Nanobody variants against a loop-rich site on GfaB

A surface made largely of loops asks a binder to satisfy exposed backbone and scattered charges while finding enough nonpolar area to bury. This site on GfaB, a bacterial glutathione-dependent formaldehyde-activating enzyme, posed that problem, with loops containing glycine, cysteine and polar residues lying beside a few strand residues.

Target sequence: MIKQVGDTVIKATHFASCHCGAVVLELSLPNGIENPRRCDCSICRRKGAIVGSVPLAGIKILKGENVLKLYEFNTKTAKHYFCSICGIYTHHQRRSNPHEYGYNIGCLEGVNPFDLENVPTNDGVNHPADR

Starting nanobody sequence: EVQLVESGGGVVQPGGSLRLSCAASGFTFSKLALYWYRQAAGIERELIASIYPNGVYQYVDSVKGRFTISRDNSENTMYLQMNSLRAEDTGLYYCTALLKEFNSRGFSALSEYWGQGTLVTVSS

Predicted starting complex, target first:
């Protein structure tokens, strides 16, 4: 778990937003950033995001619900959300654990994910349902 | 500097209509997500309507069908047309904007700007 990134302390209630600011999320991060990771599966490779994990109750949409769009593919078990104005992926409901959201760490207020070190890559290439 | 100035509040009878205006200056208006909040005495501020740069809008259920949000990018002005007003619509109405700014390294700051509010009173 990560409680600080560069000069930014991760708050127990931390805001996140897309690039244009139209989508604003409130994240419950009482233990900081948990499970920071990359995935090299088809959609994750194209998103390019470093993601963290929270319970489903750990994300509240404060603004932009009507401009937040859902993308699903294949079995439709993973639900990927993005801002329809600027295209930025914000969060997704995980296929591997449907009781959790993954979220784009780059959307956290004041956080640059390039300041993170030793971010693991999960292997998604060998599971066709993840392509 | 970003400034938001509301106008158009006043006293009206139940069933009446008012049109609120929010004049914006100091930024590129067409790129803003814009909002109306209201606050009744002793109650927390309530988001009641939103309008986004791509024309998408949203209303809270209590005002759907009665209120219409709109924007005029040529006049840098957002509007709230309020019809079929009720006593429970009485309150201070704020326009707000979210502005996301970036530095040269790609860090962003999300700033929320508020007007001073315009009072709407619905009474007989």
């Amino acid at each position: 778990m990560i409680k600080q990134v560069g000069d930014t302390v991760i708050k127990a209630t931390h805001f996140a937003s897309c690039h244009c600011g139209a989508v604003v999320l409130e994240l419950s991060l009482p233990n900081g950033i948990e499970n920071p990771r990359r995935c090299d599966c088809s959609i994750c490779r194209r998103k390019g995001a470093i993601v963290g994990s929270v319970p489903l109750a750990g994300i509240k949409i404060l603004k932009g619900e009507n401009v937040l769009k859902l993308y699903e593919f294949n079995t439709k078990t993973a639900k990927h959300y993005f801002c329809s104005i600027c295209g930025i992926y914000t969060h997704h409901q995980r296929r591997s654990n449907p009781h959790e959201y993954g979220y784009n760490i780059g959307c956290l207020e004041g956080v640059n994910p390039f300041d993170l070190e030793n971010v693991p890559t999960n292997d998604g290439v060998n599971h066709p349902a993840d392509r | 500097e970003v400034q938001l100035v509301e106008s158009g509040g006043g006293v009206v009878q139940p069933g009446g209509s008012l049109r609120l205006s929010c004049a914006a200056s100091g930024f590129t208006f067409s790129k803003l997500a814009l909002y109306w909040y209201r606050q009744a005495a002793g109650i927390e501020r309530e988001l009641i309507a939103s309008i986004y740069p791509n024309g998408v809008y949203q209303y809270v259920d209590s005002v759907k069908g009665r209120f219409t949000i709109s924007r005029d990018n040529s006049e840098n002005t957002m509007y709230l047309q309020m019809n079929s007003l009720r006593a429970e619509d009485t309150g201070l109405y704020y326009c707000t904007a979210l502005l996301k700014e970036f530095n040269s390294r790609g860090f962003s700051a999300l700033s929320e700007y508020w007007g001073q509010g315009t009072l709407v009173t619905v009474s007989s």

All structures and outcomes described here were computed, and none was measured. Numbering runs sequentially along each chain and follows no antibody scheme, and residues belong to the binder unless marked as the target's. Each trial was made from, and compared with, the best design up to that point, called the template. The starting nanobody was the first template.

Trial 1 combined Y to F at position 35 in CDR1, V to T at position 56 in CDR2 and F to V at position 107 in CDR3. Y35 had rested against target K63, V56 against target N66 and V67, and F107 against target N112. Predicted binding was reduced. The variant could not be placed reliably on the target, and the three mutations could not be judged separately.

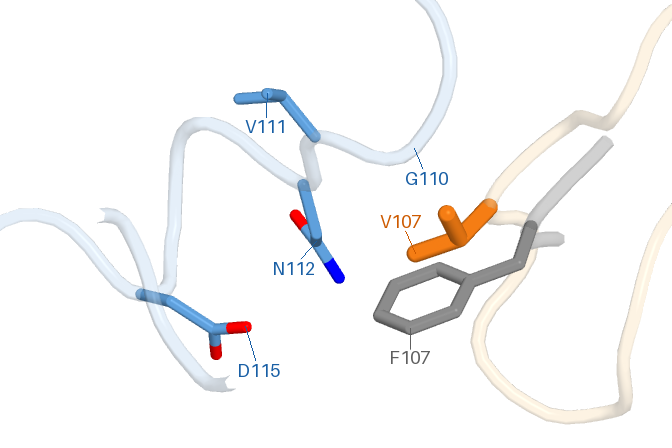
F to V at position 107, with the old side chain in gray, the new one in orange and target G110, V111, N112 and D115 in blue. The close-ups each come from a single predicted structure, whose polar contacts are dashed; the discussion ignores those that don't recur across predictions.

Trial 2 changed E to F at position 112, where the CDR3 glutamate had formed a salt bridge with target K63. Computed binding went down, and no dependable pose emerged. Phenylalanine cannot pair with a charge as glutamate does, and this template may have relied on that pairing.

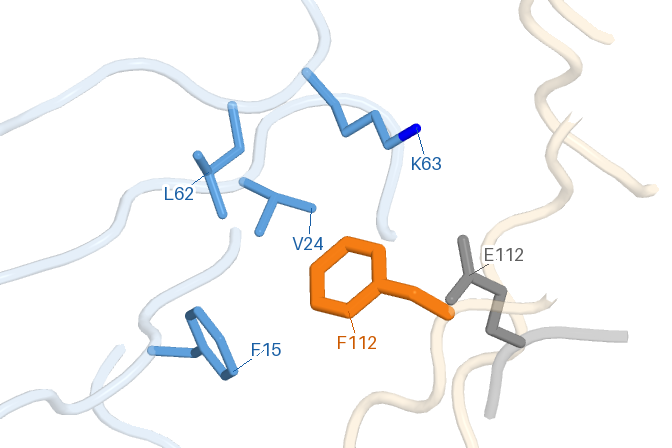
E to F at position 112, beside target F15, V24, L62 and K63.

In trial 3 the mutation was Q to T at position 58, a CDR2 residue that had lain against target N66. The variant came out behind in the prediction. Its placement was uncertain, though the shorter threonine may have been unable to reach the asparagine.

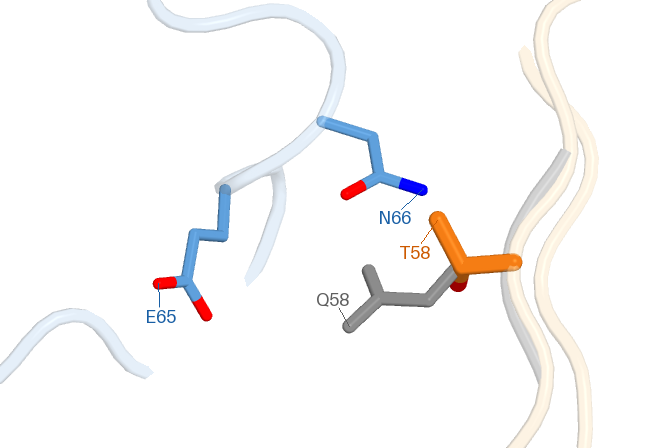
Q to T at position 58, laid onto the template's pose near target E65 and N66.

Trial 4 made the mutation L to Y at position 98 in CDR3, where leucine had touched target K63. Predicted affinity decreased. There was no trustworthy pose to inspect, but a larger ring could have crowded a lysine already surrounded by binder Y35, Y37 and E112.

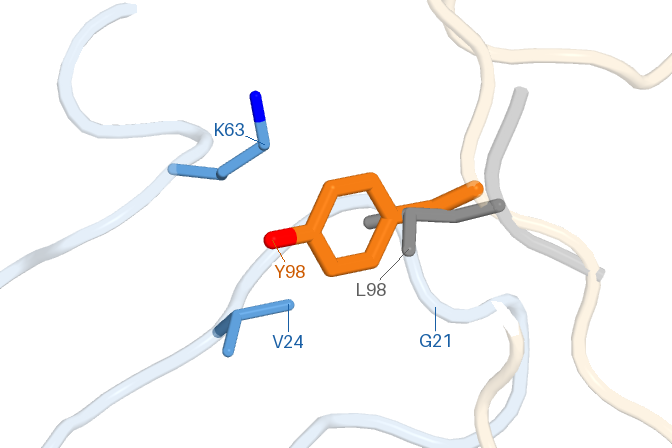
L to Y at position 98, with target G21, V24 and K63.

Trial 5 brought together Y to I at position 35, P to V at position 53 in CDR2 and F to Y at position 102 in CDR3. Y35 had contacted target K63, P53 had grazed target I85, and F102 had leaned on target H19. The modelled interface deteriorated. With the binding geometry unresolved, the loss could not be traced to any one mutation.

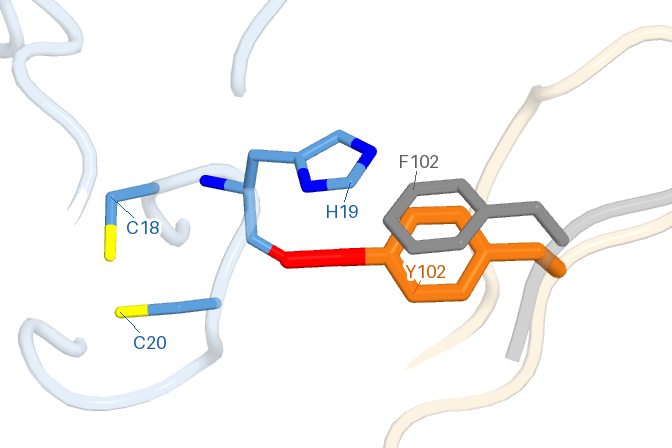
F to Y at position 102, next to target C18, H19 and C20.

Trial 6 changed L to Y at position 110, a CDR3 residue seated against target V24 and E109. Computed binding went down. The prediction did not settle on a pose, so a poor fit of the longer, flatter side chain was only a possible explanation.

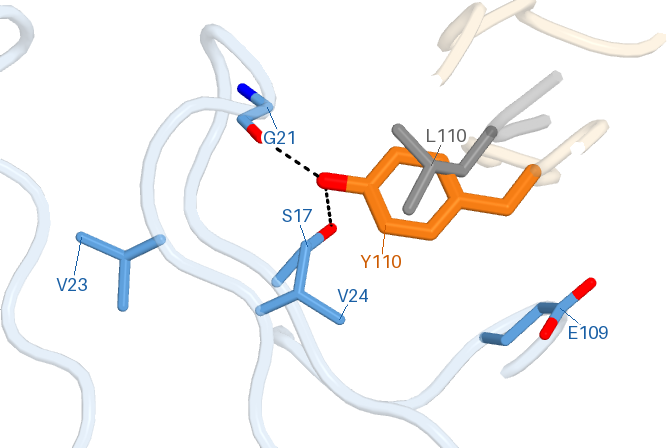
L to Y at position 110, among target S17, G21, V23, V24 and E109.

Trial 7 introduced P to S at position 53, where proline had made only glancing contact with target I85. Predicted binding was reduced, and the variant's position on the target was unclear. Because proline restricts the backbone, it may have mattered more for the shape of CDR2 than for its own contact.

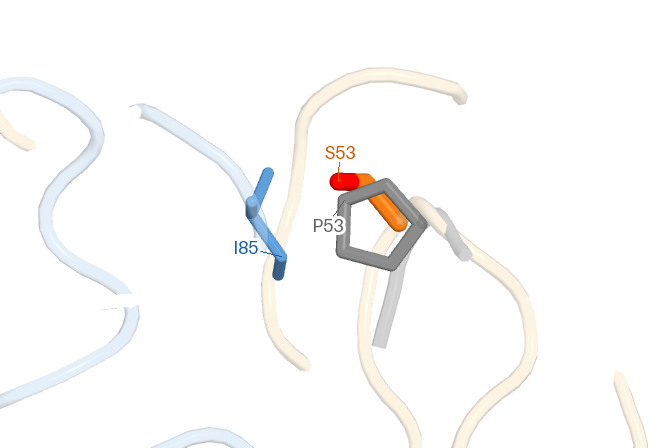
P to S at position 53, near target I85.

In trial 8 the mutation was F to L at position 107, whose ring had lain against target N112. The modelled interface improved. Leucine kept that contact and added target G110, while Y52 lost contact with target I85. A smaller, more flexible nonpolar side chain probably fitted closer to the glycine, where the target's backbone is accessible. This variant became the template.

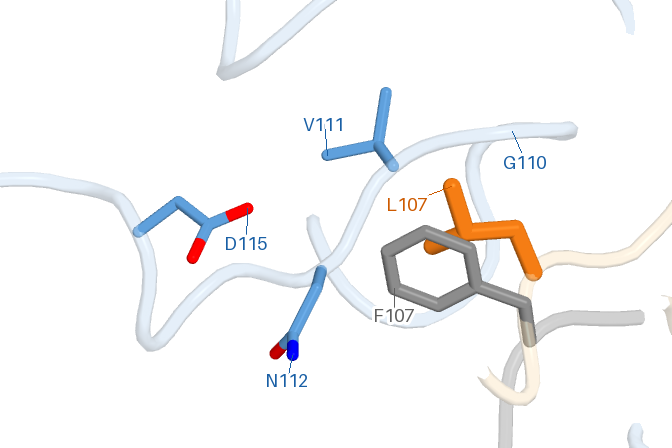
F to L at position 107, with target G110, V111, N112 and D115.

Trial 9 changed K to R at position 100 in CDR3. In the new template, lysine had hydrogen-bonded to target S17 and the backbone of target C18, touched target G21 and formed a salt bridge with target E109. Predicted affinity decreased. Arginine kept the polar contacts and added a bond to the backbone of target H19, while Q58 gained one to the backbone of target E65 and L110 reached target G21. However, binder S108 and A109 lost their hydrogen bonds to the target's E109 and G110 segment, suggesting that the bulkier head group displaced that part of CDR3.

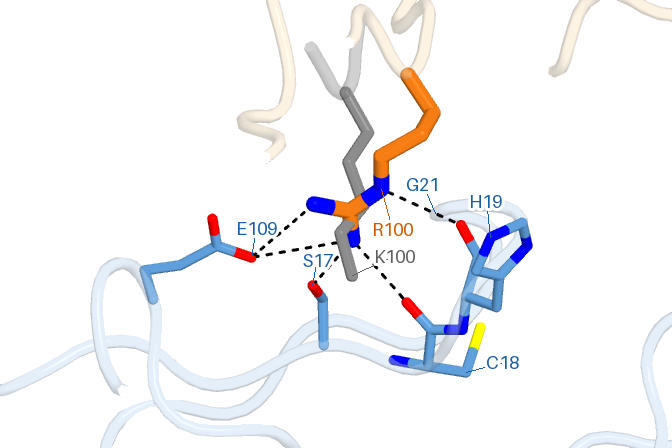
K to R at position 100, with target S17, C18, H19, G21 and E109.

Trial 10 made the mutation A to L at position 33 in CDR1, where alanine had no consistent contact with the target. Computed binding went up sharply. Leucine reached target G21 and A22, probably filling space left open over these small residues. CDR2 contacts also shifted: Y52 and V56 gained target I85 and Q58 gained target V67, while Y52 lost its packing and hydrogen bond with target G64 and N54 drew back from target I85. The template now carried L33 and L107.

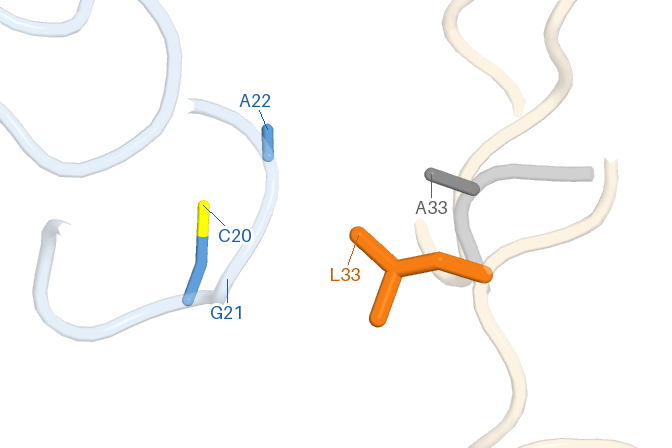
A to L at position 33, beside target C20, G21 and A22.

Trial 11 changed F to S at position 102, where the ring had rested on target H19. The variant came out far behind in the prediction. Serine made no lasting contact with the target, so the likely cost was the loss of aromatic packing against the histidine, which a small polar group could not replace.

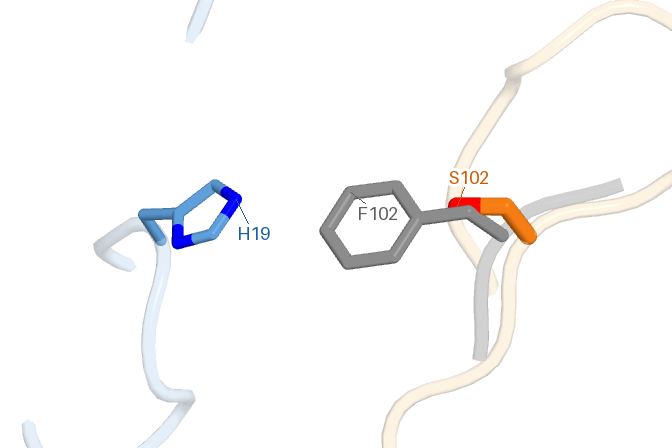
F to S at position 102, with target H19.

Trial 12 introduced L to I at position 107, where leucine had contacted target G110 and N112. Predicted binding was greatly reduced. Isoleucine touched the same residues, while binder R105 switched its salt bridge from target D7 to target D115. The contacts did not readily explain so large a loss, although branching next to the backbone may have altered the conformation of CDR3.

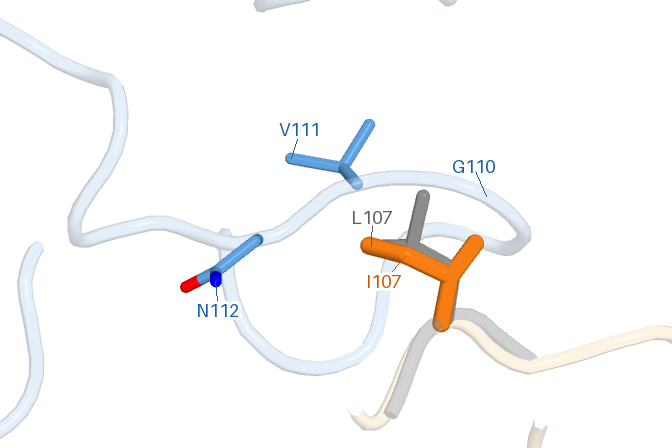
L to I at position 107, near target G110, V111 and N112.

Trial 13 combined Y to R at position 35, N to W at position 54 in CDR2 and E to Q at position 112. Y35 had packed against target K63, E112 had paired with its charge, and N54 had just brushed target I85. The modelled interface deteriorated severely, leaving no credible pose. Adding a positive charge near the lysine while removing a negative one was plausibly unfavorable, but the bulky tryptophan could also have contributed.

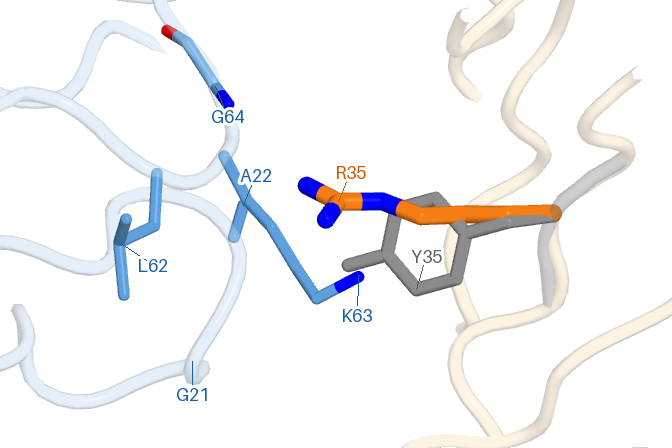
Y to R at position 35, laid onto the template's pose with target G21, A22, L62, K63 and G64.

In trial 14 the mutation was K to T at position 100. Lysine had bonded to target S17 and the backbone of target C18, lain against target H19 and paired with target E109. Predicted affinity decreased steeply, and the complex could not be modelled with confidence. Threonine has neither the reach nor the charge of lysine, so it probably could not sustain that network.

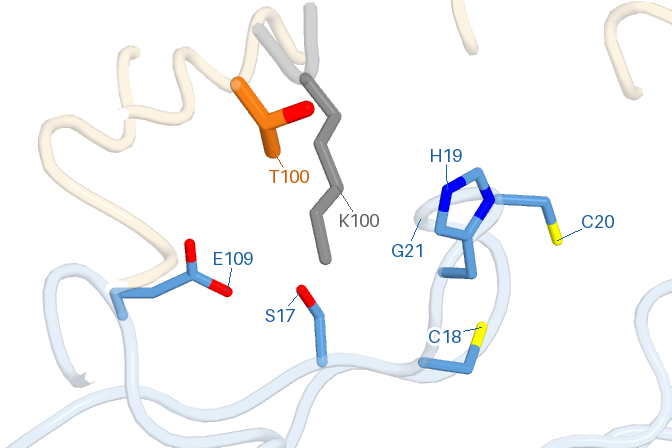
K to T at position 100, laid onto the template's pose with target S17 through G21 and E109.

Trial 15 joined Y to H at position 52 in CDR2 with A to G at position 109 and L to Y at position 110 in CDR3. Y52 had touched target A22, V67 and I85, A109 had skimmed target E109, and L110 had contacted target V24 and E109. Computed binding went down by a wide margin. Histidine lay against target C20 and I85, the glycine backbone bonded to target E109, tyrosine added target F15, and K100 lost target H19. Giving up the packing on target A22 and V67 may have hurt, but Y110 had also fared poorly alone, and the blame could not be divided.

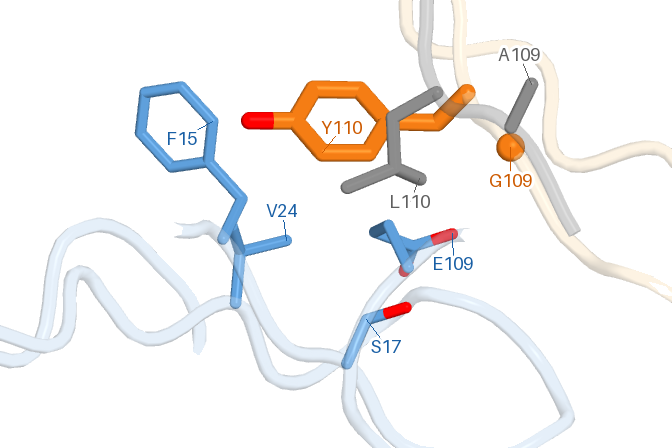
L to Y at position 110 and A to G at position 109, with target F15, S17, V24 and E109.

Trial 16 comprised L to H at position 33, L to T at position 107 and A to S at position 109. L33 had covered target G21 and A22, L107 had met target G110 and N112, and A109 had lightly touched target E109. This variant came out behind in the prediction. Histidine kept the packing and hydrogen-bonded to the backbone of target C20 and A22, and the serine backbone bonded to target E109. Threonine held only target G110, and R105 lost its salt bridge with target D7. The new bonds may not have repaid those losses and the cost of burying polar groups.

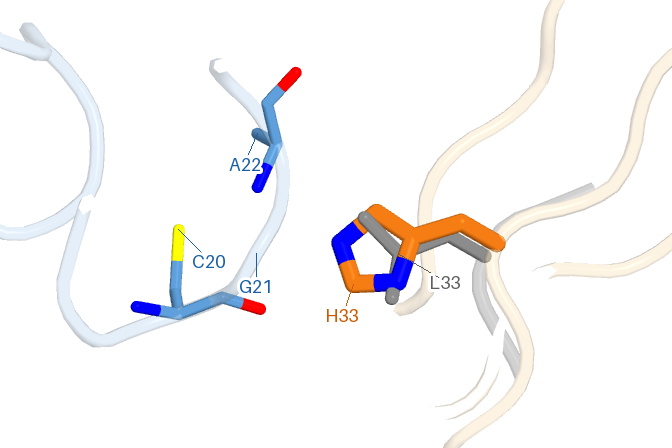
L to H at position 33, next to target C20, G21 and A22.

Trial 17 changed S to I at position 108 in CDR3. Serine had hydrogen-bonded to target E109 and shared a backbone-to-backbone bond with target G110. Predicted binding was strongly reduced, with no reliable placement of the binder. Isoleucine lacks the hydroxyl, and its branched bulk may also have kept the two backbones apart.

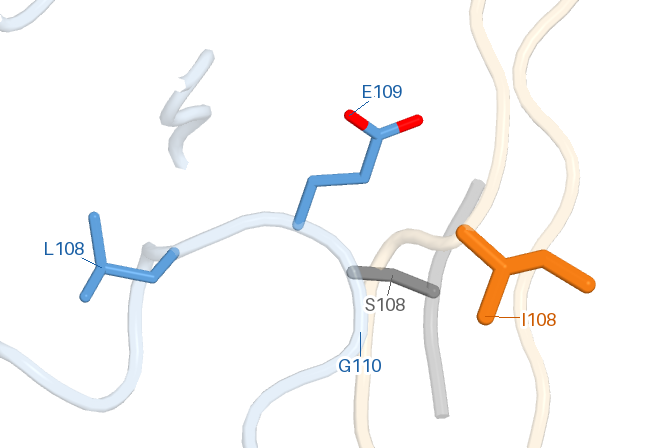
S to I at position 108, with target L108, E109 and G110.

Trial 18 combined N to S at position 54, G to D at position 55 and E to F at position 112. In CDR2, N54 had grazed target I85 and G55 had made no regular contact, while E112 had formed the salt bridge with target K63. Predicted affinity increased, and all three mutations were kept. F112 packed against target F15 and K63, whereas S54 and D55 engaged the target no more than their predecessors. Y52 regained target G64 and hydrogen-bonded to target N66, P53 met target C20, and L98 left target K63. Nonpolar packing may have compensated for the lost salt bridge. Since F112 alone had lowered computed binding in trial 2, its effect apparently depended on the accompanying mutations or the newer template.

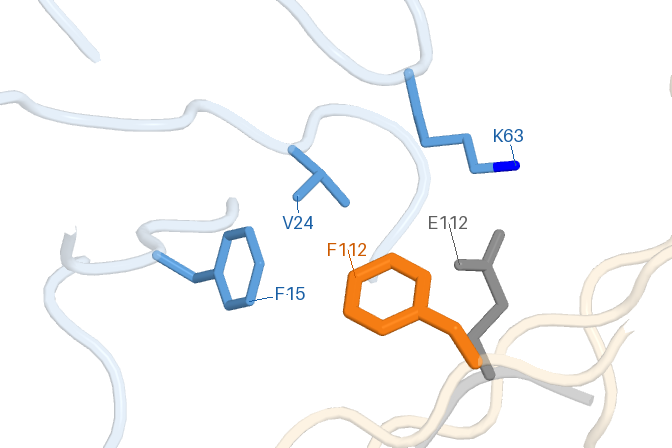
E to F at position 112, beside target F15, V24 and K63.

The trial 18 variant was the best of the series and came out far ahead of the start in the prediction, with a confidently modelled interface. It differed from the start by L33, S54, D55, L107 and F112.

Final nanobody sequence: EVQLVESGGGVVQPGGSLRLSCAASGFTFSKLLLYWYRQAAGIERELIASIYPSDVYQYVDSVKGRFTISRDNSENTMYLQMNSLRAEDTGLYYCTALLKEFNSRGLSALSFYWGQGTLVTVSS

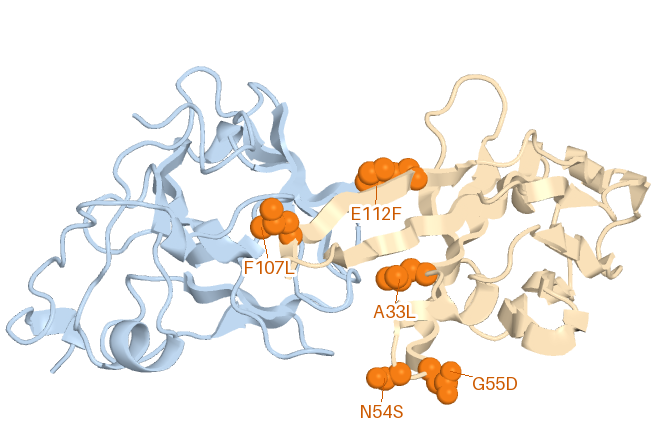
The whole final complex, with the target in pale blue, the binder in pale orange and side chains that differ from the start as orange spheres.

Overall, the predictions favored well-fitted nonpolar side chains around a polar network in CDR3. The clearest packing preferences were leucine at position 33 over target G21 and A22, leucine at position 107 against target G110 and N112, and phenylalanine at position 102 on target H19. The network called for lysine at position 100, linking target S17, C18 and E109, and serine at position 108, bonded to target E109 and G110. In CDR2, P53 and Q58 were preferred to the alternatives tried, and Y52 spanned the target's loops, though it was never changed alone. Target K63 was held by Y35, the framework residue Y37 and position 112, where phenylalanine was favored only in combination.

The predictions argued against shortening the side chains at positions 58, 100 and 102, against arginine at 100, against tyrosine at 98 or 110, and against branching next to the backbone at 107 or 108. Extra hydrogen bonds did not improve predicted binding when established CDR3 contacts were lost along the way.